Side-chain replacements in a minibinder against an ABM domain-containing protein

The site on this ABM domain-containing protein from Sphingomonadaceae posed a problem of mixed chemistry. Its largely helical surface set methionine, leucine and aromatic side chains among polar amides, so a binder had to cover nonpolar atoms without depriving neighbouring groups of hydrogen bonds. All structures and outcomes described here were computed, and none was tested experimentally.

Target sequence: MSSAVQLFIELDLIEEKEAEFEAAFREVVDLAEKNQVRLSYDFYRDPSAPTKIYAIEKHEDADSLARHFQVAMPALQKAWACARPVRTLILGDLPGHLKTMMEQNGCIVVPTWLE

Starting 64-residue binder: EEYKRFSEEERKYLLEAIEEVLARGYSFNTEEIRALYRKIKNGEGLTKSEVMIVLQIALAVEFD

Computed backbone of the complex, before any changes:
């Protein structure tokens, strides 16, 4: 089995767009189910700072990660209209050119160490 | 608000990735994707949210 790839995402919800963000995420889930893609997204926030959202995405391998984006992009486009990324941590192994691309654009890429 | 302008090398890579997405006919919002393509091609700045979409496109095509 290939190495898992996981994402930790910190984002700020745009004011008054929480309901739209939630609807977009429900659409992500629906698209994943229709296309038989297993989805593991967990969302967290502190009630005292309700627009600051943390998300964890878990993917079995890089192919699963790519298929998730291929299937869910229409809903992800809607979700990013409701939020601003703050920090993205990508945990796993990416080809060097893609790792460099991500690192030049606000992501931290940390390779697999212990499985 | 800070905007990202891609380097020439980044633009070449990302434009090719977007061209592949459009050619393969994934169920993307093609109007929005074509707008991002035009912005990148013209050296225009992208918001952080727009950058995330483009990076996710790059991930979508890399392992296909």
């Amino acid at each position: 089995m290939s190495s898992a790839v996981q994402l930790f995402i910190e984002l700020d919800l745009i004011e008054e767009k929480e309901a739209e963000f939630e609807a977009a995420f429900r659409e992500v889930v629906d698209l994943a189910e229709k296309n038989q893609v297993r989805l593991s997204y967990d969302f967290y926030r502190d009630p005292s700072a309700p627009t600051k959202i943390y998300a964890i995405e878990k993917h079995e391998d890089a192919d699963s990660l790519a298929r998730h984006f291929q299937v869910a992009m229409p809903a992800l486009q809607k979700a990013w209209a409701c939020a601003r990324p703050v920090r993205t941590l990508i945990l796993g192994d990416l080809p060097g050119h893609l790792k460099t691309m991500m690192e030049q654009n606000g992501c931290i890429v940390v390779p697999t160490w212990l499985e | 608000e800070e905007y990202k302008r891609f380097s020439e090398e980044e633009r070449k890579y990302l434009l090719e990735a977007i061209e592949e997405v459009l050619a393969r006919g994934y169920s993307f919002n093609t109007e929005e994707i074509r707008a991002l393509y035009r912005k990148i091609k013209n050296g225009e700045g992208l918001t952080k949210s727009e950058v995330m979409i483009v990076l996710q496109i790059a991930l979508a095509v890399e392992f296909d």

Each trial modified the best design so far, termed the incumbent, and was compared with it. Replacements always refer to the binder.

In trial 1, K48A, S49G and L59F made the binder neither tighter nor looser in prediction. On binder helix 3, Phe59 kept leucine's contacts with target Phe69, Leu98 and Met102 and added Ala62, Leu65, Ala66 and Leu94. Binder Ala48 still met target Pro85, but Gly49 lacked serine's hydrogen bonds to the target backbone at Trp80 and Ala83. Gain and loss may have cancelled, and the starting design was retained.

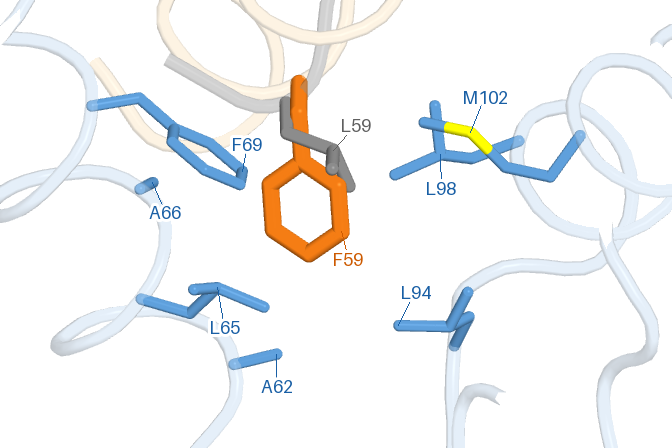
L59F among target Ala62, Leu65, Phe69, Leu94 and Leu98, with the old side chain gray, the new one orange and target residues blue. Throughout, dashed lines are the polar contacts of just the one model drawn; the text follows the consensus of the predictions, so the two can differ.

In trial 2, the variant with S27P, L59F and E62D was predicted to be affinity-enhancing and became the incumbent. Binder Phe59 again reached further across the nonpolar pocket, this time with Ser49 intact. The shorter Asp62 kept the hydrogen bond to target His97 and also lay against it, while Pro27 made little contact but may have stiffened its binder loop. Their separate contributions were unresolved.

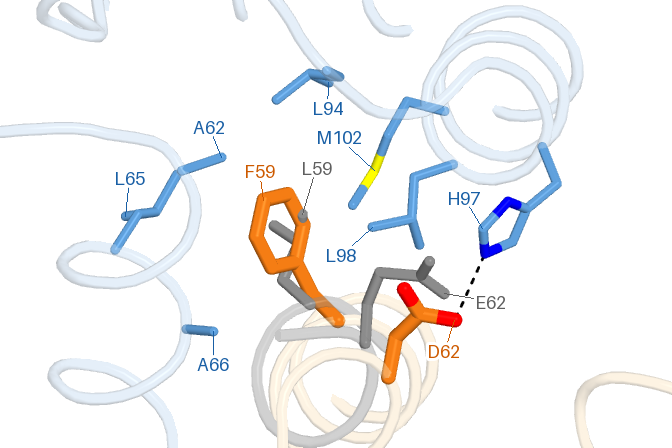
L59F and E62D beside target Leu65, Leu94, His97, Leu98 and Met102.

In trial 3, grafting F6I, S49A and L55S onto the incumbent loosened its modelled grip. On binder helix 3, Ser55 gained a hydrogen bond to target Asn105 but gave up leucine's contact with Met101, and Ala49 had no hydroxyl to offer the target backbone. Binder Ile6 found no stable partner. The new polar contact apparently did not repay these losses.

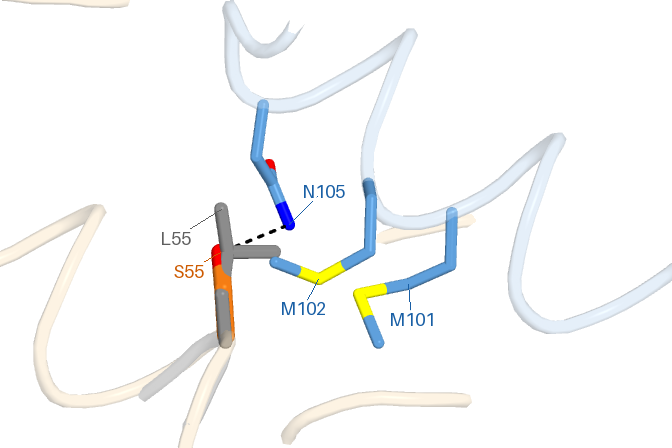
L55S beside target Met101, Met102 and Asn105.

Given E10I, Y13W and Q56N in trial 4, the variant was expected to fall short of the incumbent in binding. On binder helix 1, Trp13 added contact with target Leu98, whereas Ile10 stayed against target Met101 without glutamate's hydrogen bond to Asn105. Binder Asn56, a methylene shorter than glutamine, lost the hydrogen bond to target Trp80, suggesting that reach mattered there.

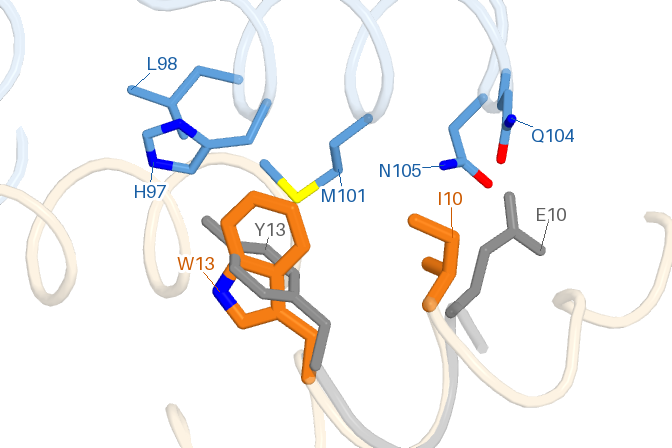
Y13W and E10I beside target His97, Leu98, Met101 and Asn105.

In trial 5, the predicted effect of N29D, E32R, S49D and L55A on binding was negative. Binder Arg32 lost the hydrogen bond to target Gln77, and Ala55 no longer reached target Met101. Binder Asp49 lost serine's bonds, plausibly because a carboxylate cannot donate to backbone carbonyls. Binder Asp29 preserved its main-chain bond to target Gln77.

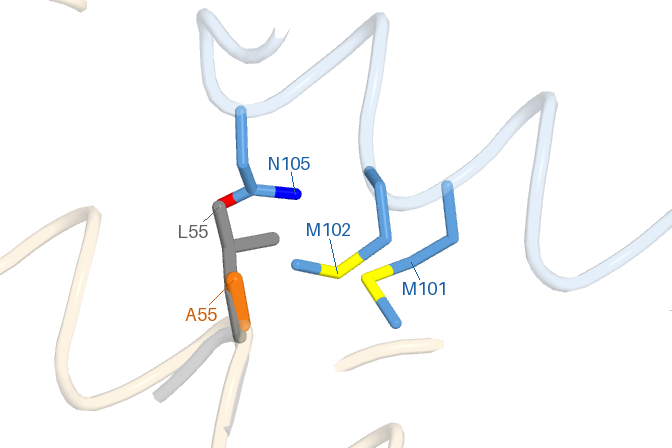
L55A beside target Met101, Met102 and Asn105.

In trial 6, D64A left predicted binding about as tight as before, and the incumbent stayed. The binder's terminal aspartate had rested against target Gln70, which alanine only grazed. Neither that contact nor the side-chain charge appeared to contribute much.

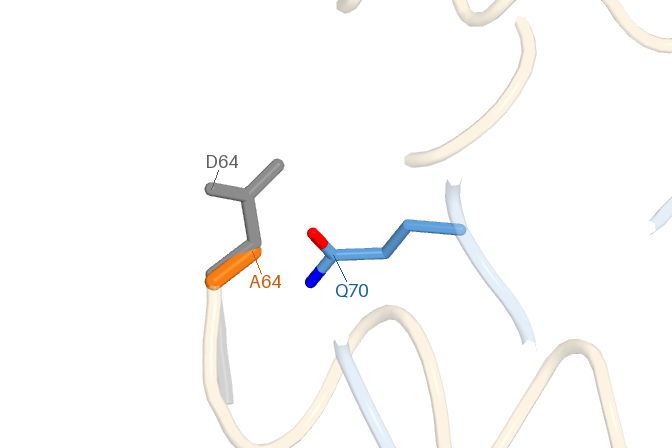
D64A beside target Gln70.

In trial 7, the combination of K4H, F28W and V51Q was computed to be affinity-preserving and was not adopted. Binder Trp28 added a hydrogen bond to the backbone of target Gln70, and Gln51 bonded to target Asn105, while His4 lost lysine's bond to the backbone of target Gln104. Such gains can be worth little when water supplies equivalent partners before binding.

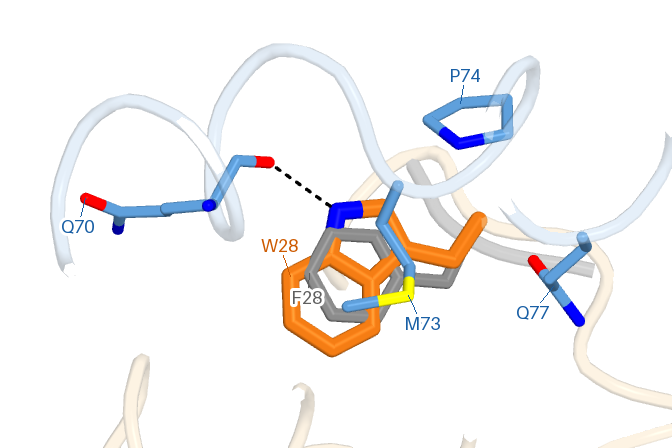
F28W beside target Gln70, Met73, Pro74 and Gln77.

In trial 8, introducing K4R, S49A, Q56N and I57T greatly loosened the predicted grip. Binder Ala49 and Asn56 both lost hydrogen bonds to target Trp80, Thr57 largely withdrew from target Met73, and Arg4 lost the bond to target Gln104. Weakening several attachments of helix 3 at once may explain the size of the decline.

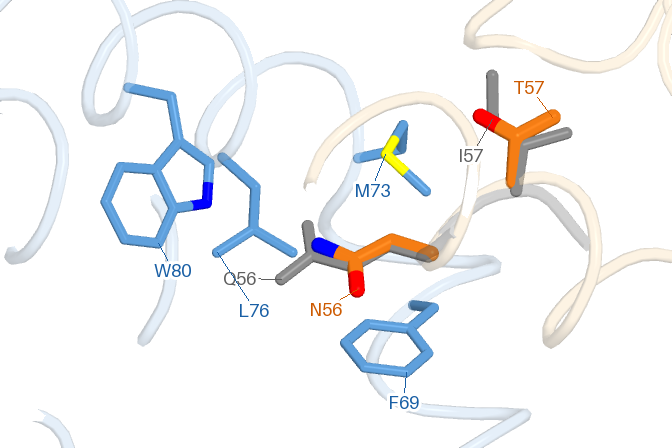
Q56N and I57T beside target Phe69, Met73, Leu76 and Trp80.

With E10M alone in trial 9, the variant was expected to surpass the incumbent in binding, and it was carried forward. On binder helix 1, Met10 surrendered the hydrogen bond to target Asn105 but lay against both Met101 and Gln104. Binder Ala58 and Phe59 also gained contact with target Met101. A flexible nonpolar chain probably suited the surroundings of that methionine better than a carboxylate did.

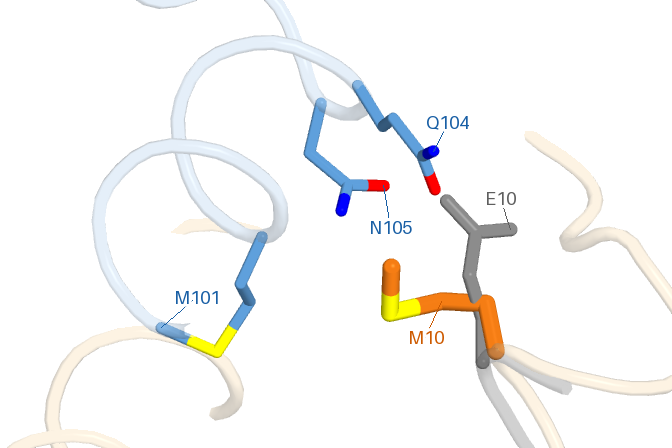
E10M beside target Met101, Gln104 and Asn105.

In trial 10, L14H, V51I and F63M had a negative effect on modelled binding. Local contacts did not explain this: binder Met63 retained phenylalanine's partners, His14 gained contact with target Met101, and Ile51 remained peripheral. The cost may have arisen elsewhere, since binder Asn29 and Gln56 lost their hydrogen bonds to target Gln77 and Trp80, respectively.

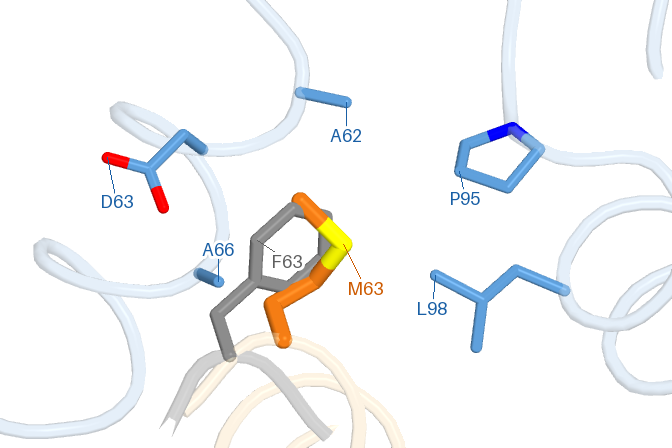
F63M beside target Ala62, Asp63, Ala66, Pro95 and Leu98.

In trial 11, F28R, I53M, Q56A and D62I were predicted to make a far looser binder. It could not be placed reliably on the target, so its new contacts were unknown. The replacements removed side chains that had hydrogen-bonded to target Trp80 and His97 and put a charge where phenylalanine had covered target Met73 and Pro74. Any of these changes could have contributed.

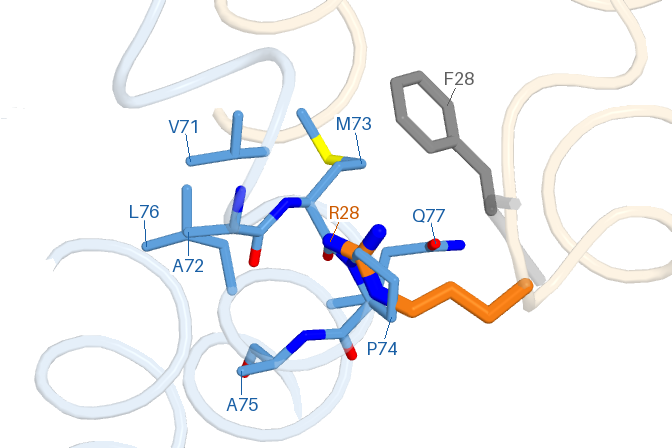
F28R, with the variant laid onto the earlier design's pose, near target Met73, Pro74 and Gln77.

In trial 12, N29D was classed as affinity-preserving by prediction, and the incumbent was kept. The main-chain hydrogen bond between this binder loop position and target Gln77 disappeared, which suggested that it was dispensable on its own.

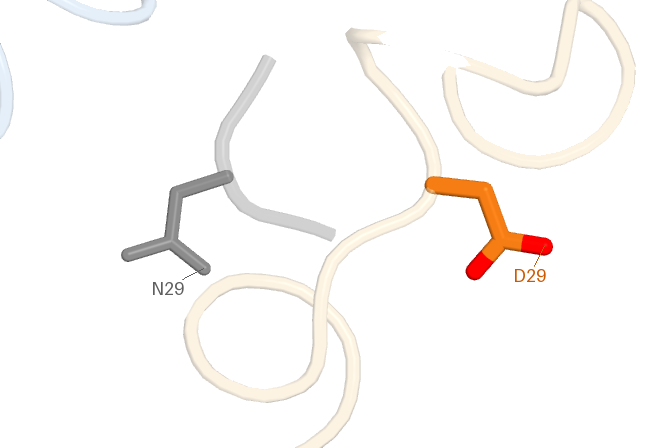
N29D, with the old binder laid onto the new pose and no target residue near enough to draw.

In trial 13, grafting Y13I, N29L, F59W and A60Y onto the incumbent sharply weakened its computed grip. Binder Trp59 reached target Ile90, Tyr60 hydrogen-bonded to target Gln70, and Leu29 met target Pro74 and Gln77. However, binder Ile13 scarcely reached target Met101, and Glu32 and Gln56 lost their bonds to target Gln77 and Trp80. The larger rings may have gained local contact at the expense of overall fit.

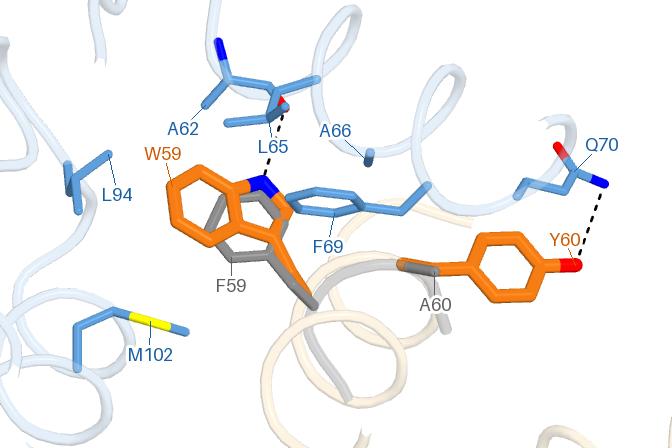
F59W and A60Y beside target Ala62, Leu65, Phe69, Gln70 and Leu94.

Given F28A, E32N, K48A and I57V in trial 14, the variant was expected to bind better than the incumbent, which it succeeded. Binder Ala28 relinquished target Gln70 and Pro74 but kept Met73, while its loop neighbour Pro27 settled against target Pro74. Binder Asn32, Ala48 and Val57 retained their respective target partners, Gln77, Pro85 and Met73. Smaller side chains may have eased the fit, although no replacement could be credited individually.

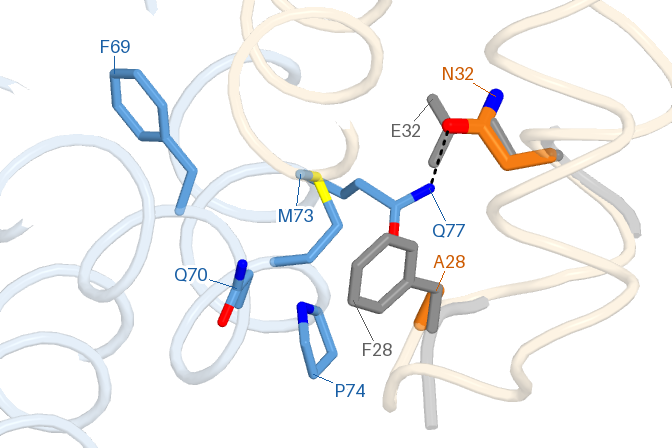
F28A and E32N beside target Gln70, Met73, Pro74 and Gln77.

In trial 15, the predicted effect of Q56M, D62E and F63L was neutral, and none was retained. Binder Met56 exchanged the hydrogen bond to target Trp80 for nonpolar contact spanning Phe69, Met73, Leu76 and Trp80. Binder Glu62 matched aspartate's contacts, while Leu63 lost target Asp63 and Pro95. A long hydrophobic chain therefore seemed able to stand in for glutamine.

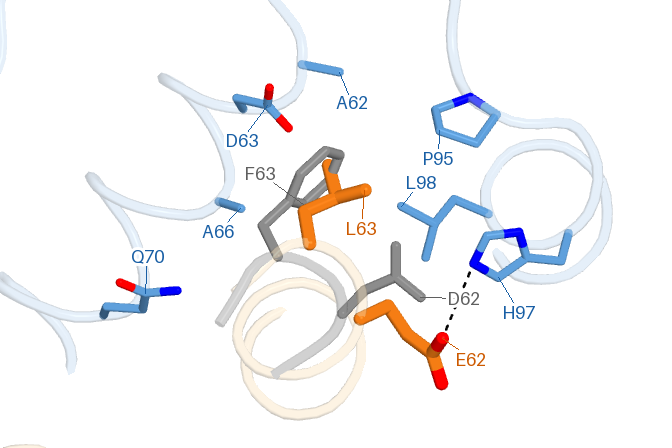
F63L and D62E beside target Ala62, Ala66, Pro95, His97 and Leu98.

In trial 16, N29D, applied to the newer incumbent, again gave neither tighter nor looser predicted binding and was not kept. This time the main-chain bond to target Gln77 persisted, consistent with the binder's side-chain amide mattering little here.

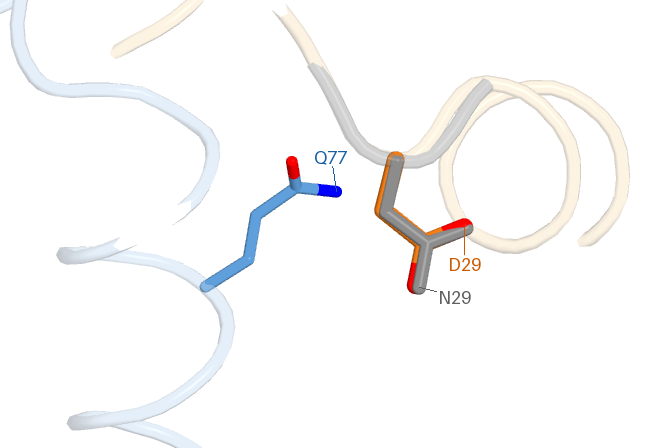
N29D beside target Gln77.

In trial 17, the variant with Y13I, Y26K and D64E was computed to be strongly affinity-lowering. No dependable arrangement of the complex emerged. Binder Tyr13 and Tyr26 had rested against target Met101 and Gln70, respectively. Because binder position 64 had tolerated alanine, losing one or both rings was the likelier cause.

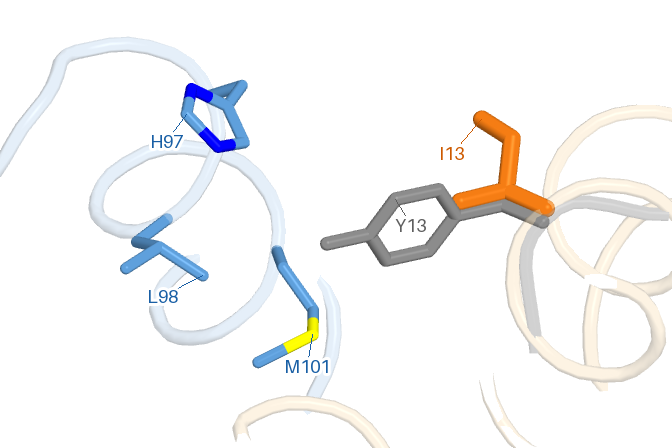
Y13I, with the variant laid onto the earlier design's pose, near target His97, Leu98 and Met101.

In trial 18, adding Y13D, S49L, I53L and L55V greatly loosened the modelled grip and left the binding geometry uncertain. Binder Tyr13 and Leu55 had covered target Met101, while Ser49 and Ile53 had engaged target Trp80. Introducing charge, removing the serine hydroxyl and altering branching probably disturbed both regions together.

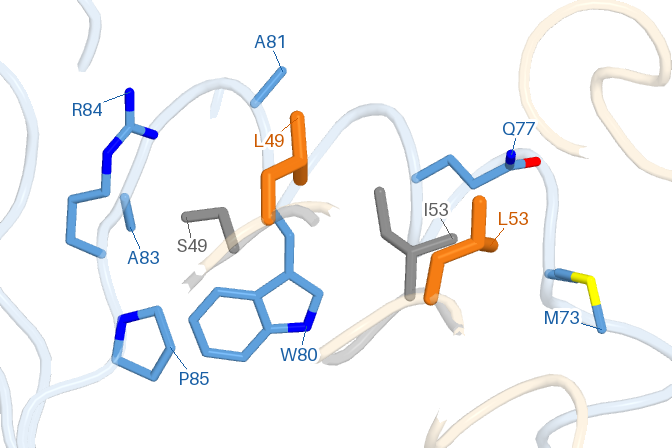
S49L and I53L near target Gln77, Trp80, Ala83 and Pro85.

The best design was that of trial 14, which carried E10M, S27P, F28A, E32N, K48A, I57V, L59F and E62D. It was predicted to bind far better than the starting design, with a confidently modelled interface.

Final sequence: EEYKRFSEEMRKYLLEAIEEVLARGYPANTENIRALYRKIKNGEGLTASEVMIVLQVAFAVDFD

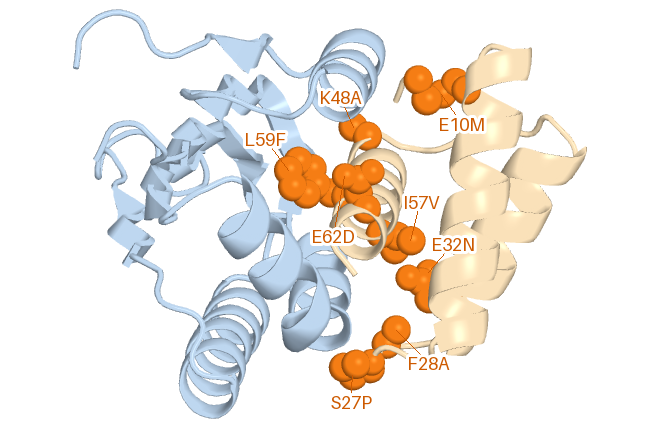
The final complex, with the target pale blue, the binder pale orange and side chains differing from the start as orange spheres.

Overall, the predictions favored an interface carried by binder helix 3. Its Phe59 occupied the pocket lined by target Leu65, Phe69, Leu94 and Leu98, supported by the binder's nonpolar Met52, Ile53, Leu55 and Phe63. The preferred binder also had a small hydrogen-bond donor at position 49 for the target backbone, a long glutamine or methionine at 56 for target Trp80, and an acid at 62 for target His97. Beyond that helix, the predictions favored binder Met10 and Tyr13 against target Met101, Tyr26 against target Gln70, and compact residues at binder positions 27, 28 and 32.

The predictions disfavored variants that shortened binder residues 55 or 56, replaced Tyr13, put a charged or bulky residue at 49, or enlarged 59 and 60 together. Only the gain from Met10 was isolated by a single replacement, so the other preferences remained inferences from combined changes.